Q: A glutamate on a target helix faces the nanobody's CDR2. The target is antibiotic biosynthesis monooxygenase from Iodobacter ciconiae: MVGPVSPPPSNSNKHRPHTMSMYIFATLESLPHTVEEVRAVLRNMAVSSRQEPGCLHYQLLQSAEQPTLLHVFEEYKDAESISAHQASPHYQNYRQIISDKLARQPSVTIMTSLLTDRSGH

The starting nanobody is: QVQLQESGGGLVQAGGSLRLSCAASGRTSGILAMAWFRQTPGKEREFVAAIGWSTGSTLYADSVKGRLTISRGNAKNTVSLQMNVLKPDDTAVYYCAALVYRDRQLTNYWGQGTQVTVSS

Here is the predicted structure of the unmutated complex.
Amino acid sequence: MVGPVSPPPSNSNKHRPHTMSMYIFATLESLPHTVEEVRAVLRNMAVSSRQEPGCLHYQLLQSAEQPTLLHVFEEYKDAESISAHQASPHYQNYRQIISDKLARQPSVTIMTSLLTDRSGH
Amino acid sequence: QVQLQESGGGLVQAGGSLRLSCAASGRTSGILAMAWFRQTPGKEREFVAAIGWSTGSTLYADSVKGRLTISRGNAKNTVSLQMNVLKPDDTAVYYCAALVYRDRQLTNYWGQGTQVTVSS
């Protein structure tokens, strides 16, 4: 039986599943002249990714000191949700568009929470 | 760095069953999940099912829920997709994927695919 997926997001109604979340912090560095294109592509990614049942949080951030340095903070319900995300049409389209706009390959850190939800345990 | 080999595809009548298998070899440390995707000509690859490697938890596309089951295979670093009550709409090339985290990179590795054809 497939487990439940999160309902569509809303300000007050986003449900957190009772499984252990996986957090991703990704760093992308644009070329000097591509920062606006990279920001635009990442904004589109955020819109699509937030619609995924397994994506619980997706935030796009820019370094205050180095504008070409962009970060994405992501929360997924589980590893299989990350797998679905990476194979989604919007992710594949993003990879195609972004490929010649970065100074180097993105760096990714995967993390788990140190604070647990009291209601689930 | 990771090689994936699918097997078990073929021709089957509607309502029938098939079992696909996928074996991962090479540098397999760091696998977070394994998954099945499918693709028909002219369309994007579609998610079918995934299994978390450490937890064994599963995720299914709505279109296959209740008919397809992903599980760890008997051999090391294998995954299986049991496909029941097959429909002509299930006809596609089925790809195995492994999501690997290594060296601060998340990478999907893909197999070559195995054809599943469901005749009416």

How do they meet?

A: The glutamate is target E80. Nanobody CDR2 hydrogen-bonds to it, the framework covers its helix, and CDR3 runs along a target strand. All structures and binding changes here are computational predictions, with no laboratory measurement behind them. Numbering is sequential along each chain, not by an antibody scheme.

Q: Each round alters the best design so far. What does A33->H + L106->V do, in CDR1 and CDR3?

A: Predicted affinity decreases sharply, and no reliable pose emerges. Binder A33 originally rests against target A79, and binder L106 against target V108 and I110. Histidine may crowd one site, or valine underfill the other.

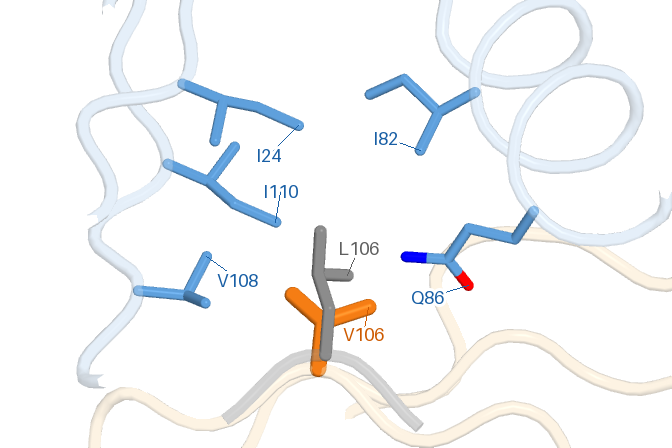
L106->V near target V108 and I110, with the old side chain gray, the new one orange and target residues blue. These views use one predicted model apiece and draw its polar contacts as dashes; the text goes by what most predictions agree on, which may be fewer bonds.

Q: And Y101->M + R104->D, both in CDR3?

A: The pair is predicted to be very harmful, leaving the placement uncertain. Binder Y101 and R104 hydrogen-bond to target V108's backbone, and R104 also reaches target S107 and T109. Methionine lacks the hydroxyl and aspartate is much shorter, which probably loosens this hold on the strand.

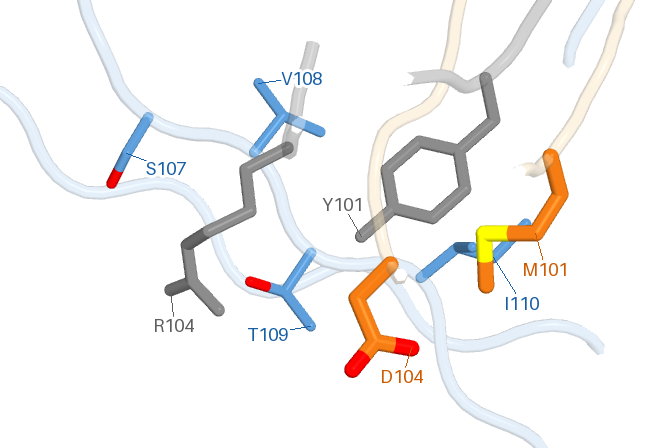
Y101->M + R104->D beside target S107 through I110.

Q: What about I51->Y in CDR2 + L99->Q in CDR3?

A: Predicted affinity falls steeply, with no dependable complex. Binder I51 only grazes the target, but L99 lies against target I82, S83 and Q86, where a polar amide may replace leucine poorly.

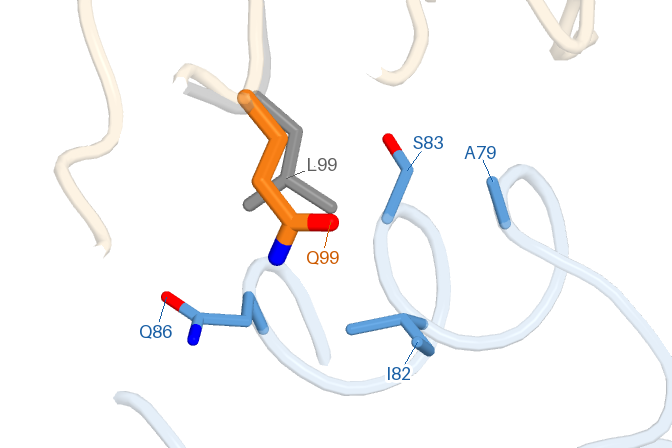
L99->Q overlaid near target I82, S83 and Q86.

Q: Next is L32->I in CDR1 + L106->N.

A: A large decrease in affinity is predicted, and the pose is unresolved. Binder L32 is peripheral, so a likelier cause is putting polar asparagine against hydrophobic target V108 and I110.

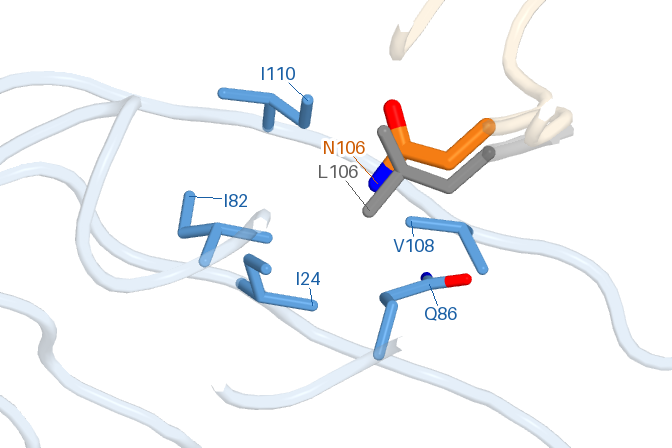
L106->N overlaid near target V108 and I110.

Q: How does T58->G + L59->K fare in CDR2?

A: It is predicted to be very harmful. Binder K59 adds a hydrogen bond to target S81, but position 58 loses its backbone bond to target E80. The pose shifts, and binder F47 leaves target A84. Glycine's flexibility may contribute.

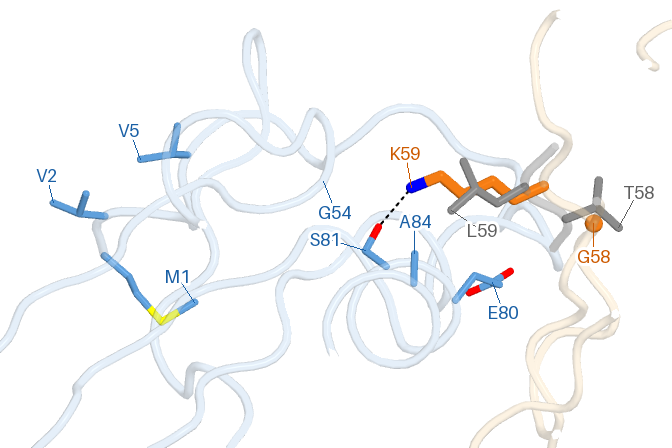
T58->G + L59->K near target E80, S81 and A84.

Q: And L32->F + Y101->K?

A: Predicted affinity drops heavily, without a trustworthy pose. Lysine replaces the ring covering target V108 and I110 with a charged chain, plausibly a poor match, though the bulkier binder F32 could also matter.

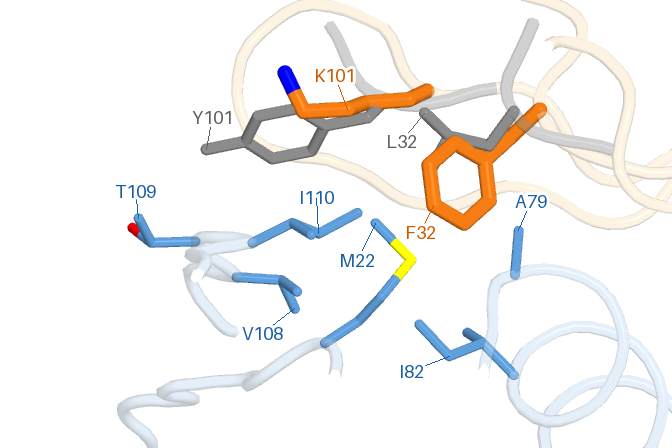
L32->F + Y101->K near target M22, V108 and I110.

Q: What follows from A33->Y + I51->H?

A: A large predicted loss of affinity, with no settled arrangement. Tyrosine may be too big for the space binder A33 occupies beside target A79, but its effect cannot be separated from the histidine's.

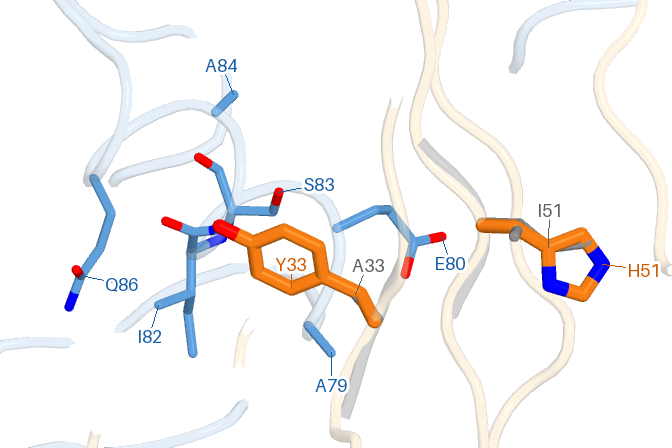
A33->Y + I51->H overlaid near target A79 and E80.

Q: Then L32->S + I51->L + L99->Y?

A: These are predicted to be very harmful, and the docking is unclear. Only binder L99 has substantial target contacts to lose, and a ring may not fit its place against the helix.

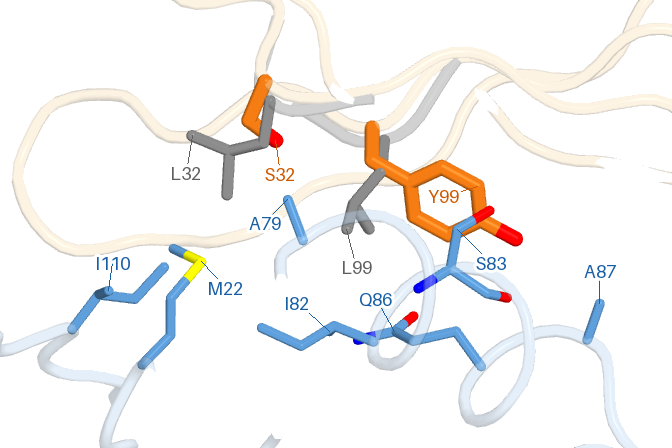
L32->S + L99->Y overlaid near target M22, I82 and S83.

Q: What of I51->V + S57->K in CDR2 + N108->E in CDR3?

A: Predicted affinity decreases greatly. Binder K57 forms a salt bridge with target D78, and binder E108 with target R95, yet binder positions 57 and 58 lose their hydrogen bonds to target E80. The new charge pairs apparently do not compensate.

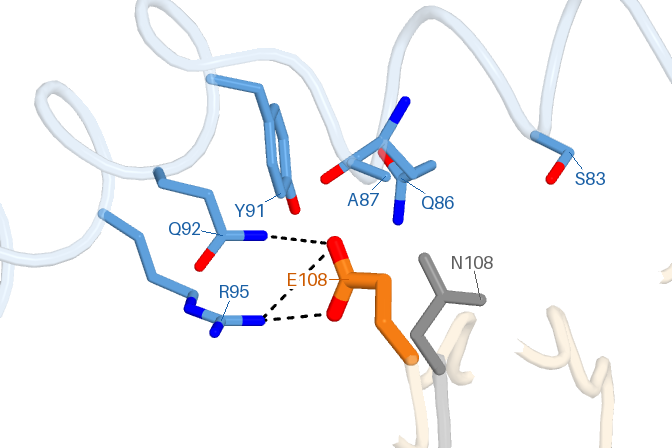
N108->E near target Q86, Q92 and R95.

Q: And A50->G + S57->T + L59->R, all in CDR2?

A: Predicted affinity increases, making this the best design so far. Binder G50 largely lets go of target E80, while T57 keeps its hydrogen bond there and adds contact with target T19. Where leucine simply touched target E80, binder R59 also forms a salt bridge with target D78 and a hydrogen bond with target S81, despite positive target K77 nearby. Arginine plausibly suits this acidic patch, but the substitutions share the credit.

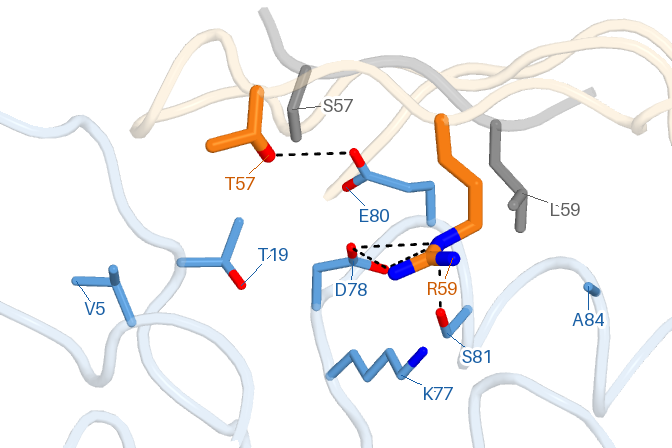
S57->T + L59->R near target T19, D78, E80 and S81.

Q: From there, what does T58->R + R59->L + L106->E do?

A: It is predicted to be very harmful, and no credible pose remains. Leucine cannot make binder R59's polar bonds, and glutamate brings charge toward hydrophobic target I82, V108 and I110. Either could explain the loss.

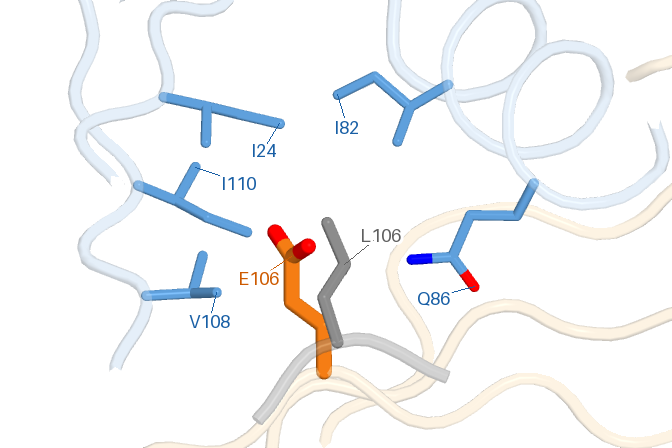
L106->E overlaid near target I82, V108 and I110.

Q: How about R104->N + N108->D?

A: Predicted affinity decreases. Binder N104 retains backbone pairing with target V108 but loses arginine's bonds to target S107 and T109. In the best design so far, binder N108 hydrogen-bonds to target S83 and Q86. Aspartate, lacking the amide's donor group, only skims the helix.

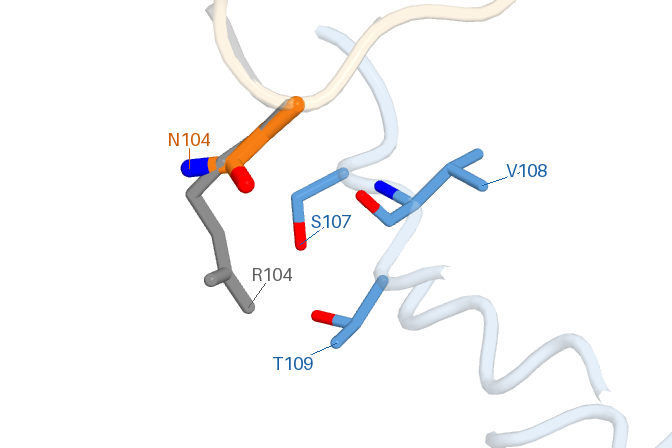
R104->N beside target S107, V108 and T109.

Q: And G52->T in CDR2 + N108->V?

A: The combination is predicted to be harmful. Binder position 52 loses its backbone bond to target E80, and binder A33 loses contact with target A79 and E80. Binder V108 still touches target S83 but no longer hydrogen-bonds to it.

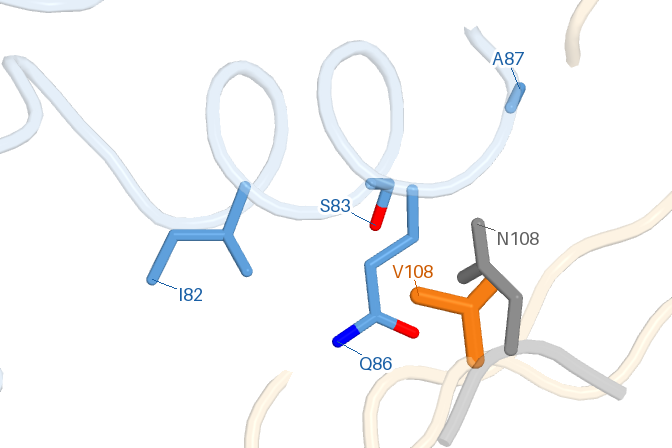
N108->V near target S83 and Q86.

Q: What happens with A33->I + L99->T?

A: Predicted affinity decreases substantially. The nanobody adopts another pose, with both residues leaving the helix for target M22 and its surroundings. The original alanine and leucine seem to fit the helix better.

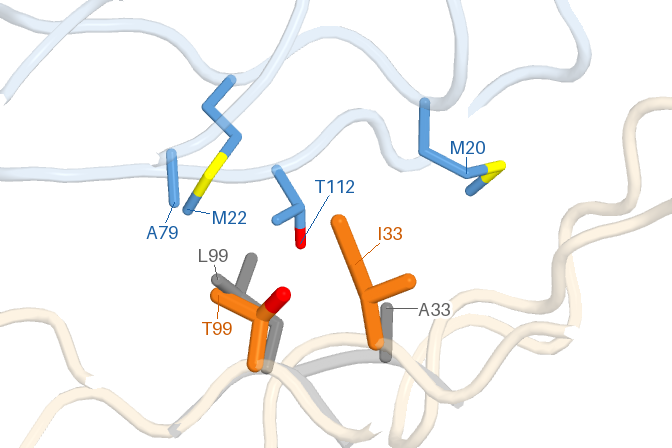
A33->I + L99->T near target M20, M22 and T112.

Q: And T58->R + Q105->I, in CDR2 and CDR3?

A: This is predicted to be helpful and becomes the best design so far. Binder R58, like the threonine, hardly meets target E80. Binder I105 stays against the target's own Q105 but gives up glutamine's hydrogen bond to target P106. The contacts do not explain the gain.

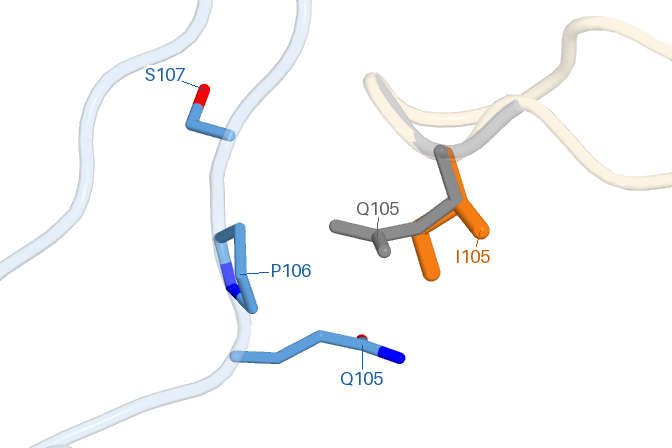
Binder Q105->I beside target Q105 and P106.

Q: What about G52->A + L106->I?

A: Predicted affinity decreases markedly. Both positions keep their contacts, but the pose shifts and binder T57 loses its hydrogen bond to target E80. An added methyl or altered branching may be enough to disturb the fit.

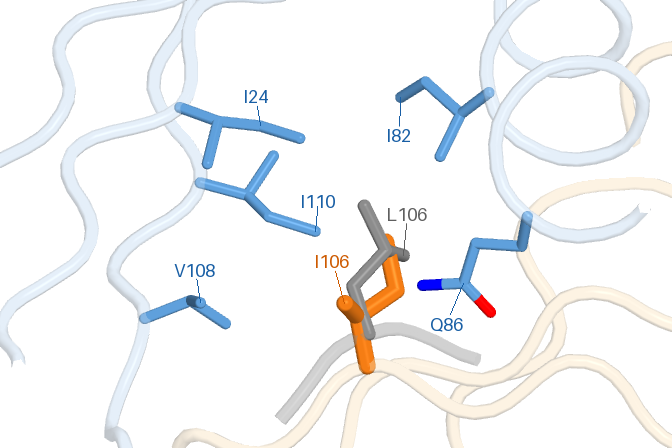
L106->I near target I82, V108 and I110.

Q: Then G50->D + Y101->G?

A: These are predicted to be very harmful, with no convincing binding mode. Aspartate would put negative charge near target E80, while glycine removes the ring covering target V108 and I110. Both are plausible causes.

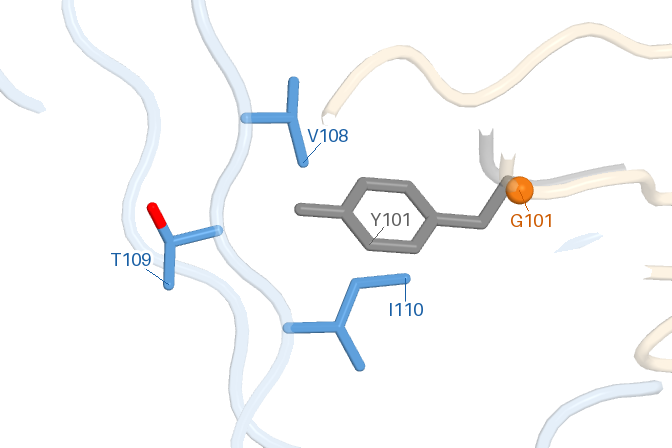
Y101->G overlaid near target V108, T109 and I110.

Q: And A33->H + R58->P + I105->M?

A: Predicted affinity falls a long way. Binder H33 gains a hydrogen bond to target E80 and binder R59 a salt bridge, but binder G52 and T57 lose their bonds to it. Binder M105 still touches target Q105, while P58 has no stable contact. Histidine's bulk or proline's rigidity may displace CDR2.

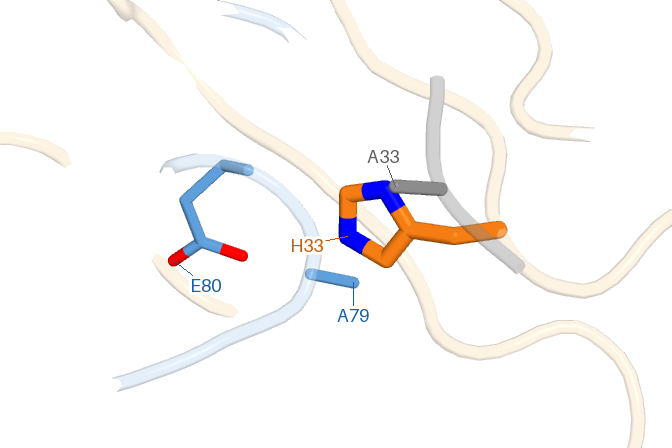
A33->H beside target A79 and E80.

Q: Which design is best overall?

A: The one carrying A50->G + S57->T + T58->R + L59->R + Q105->I, with a confidently modelled interface and higher predicted affinity than the start: QVQLQESGGGLVQAGGSLRLSCAASGRTSGILAMAWFRQTPGKEREFVAGIGWSTGTRRYADSVKGRLTISRGNAKNTVSLQMNVLKPDDTAVYYCAALVYRDRILTNYWGQGTQVTVSS

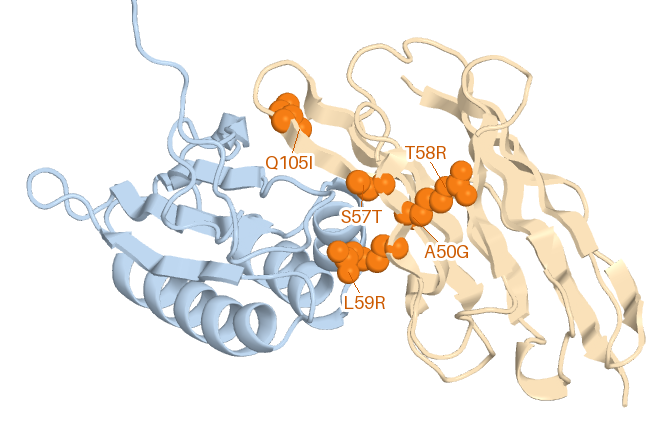
The final complex, target pale blue and binder pale orange, with side chains differing from the start as orange spheres.

Q: What does this target want from a binder?

A: Around target D78, E80 and S81, the predictions favor glycine at binder 52, a small hydroxyl side chain at 57 and arginine at 59. Against the helix, they favor alanine at binder 33, leucine at 99 and asparagine's amide at 108, supported by framework F37, F47 and W110. Along the target strand, they favor binder Y101 and L106 covering hydrophobic V108 and I110, with binder R104 supplying hydrogen bonds.

They disfavor bulk at binder 33 or 52, replacing L99, Y101 or L106, and trading CDR2's hydrogen bonds to target E80 for new salt bridges. Every round combines substitutions, so these individual preferences remain inferences.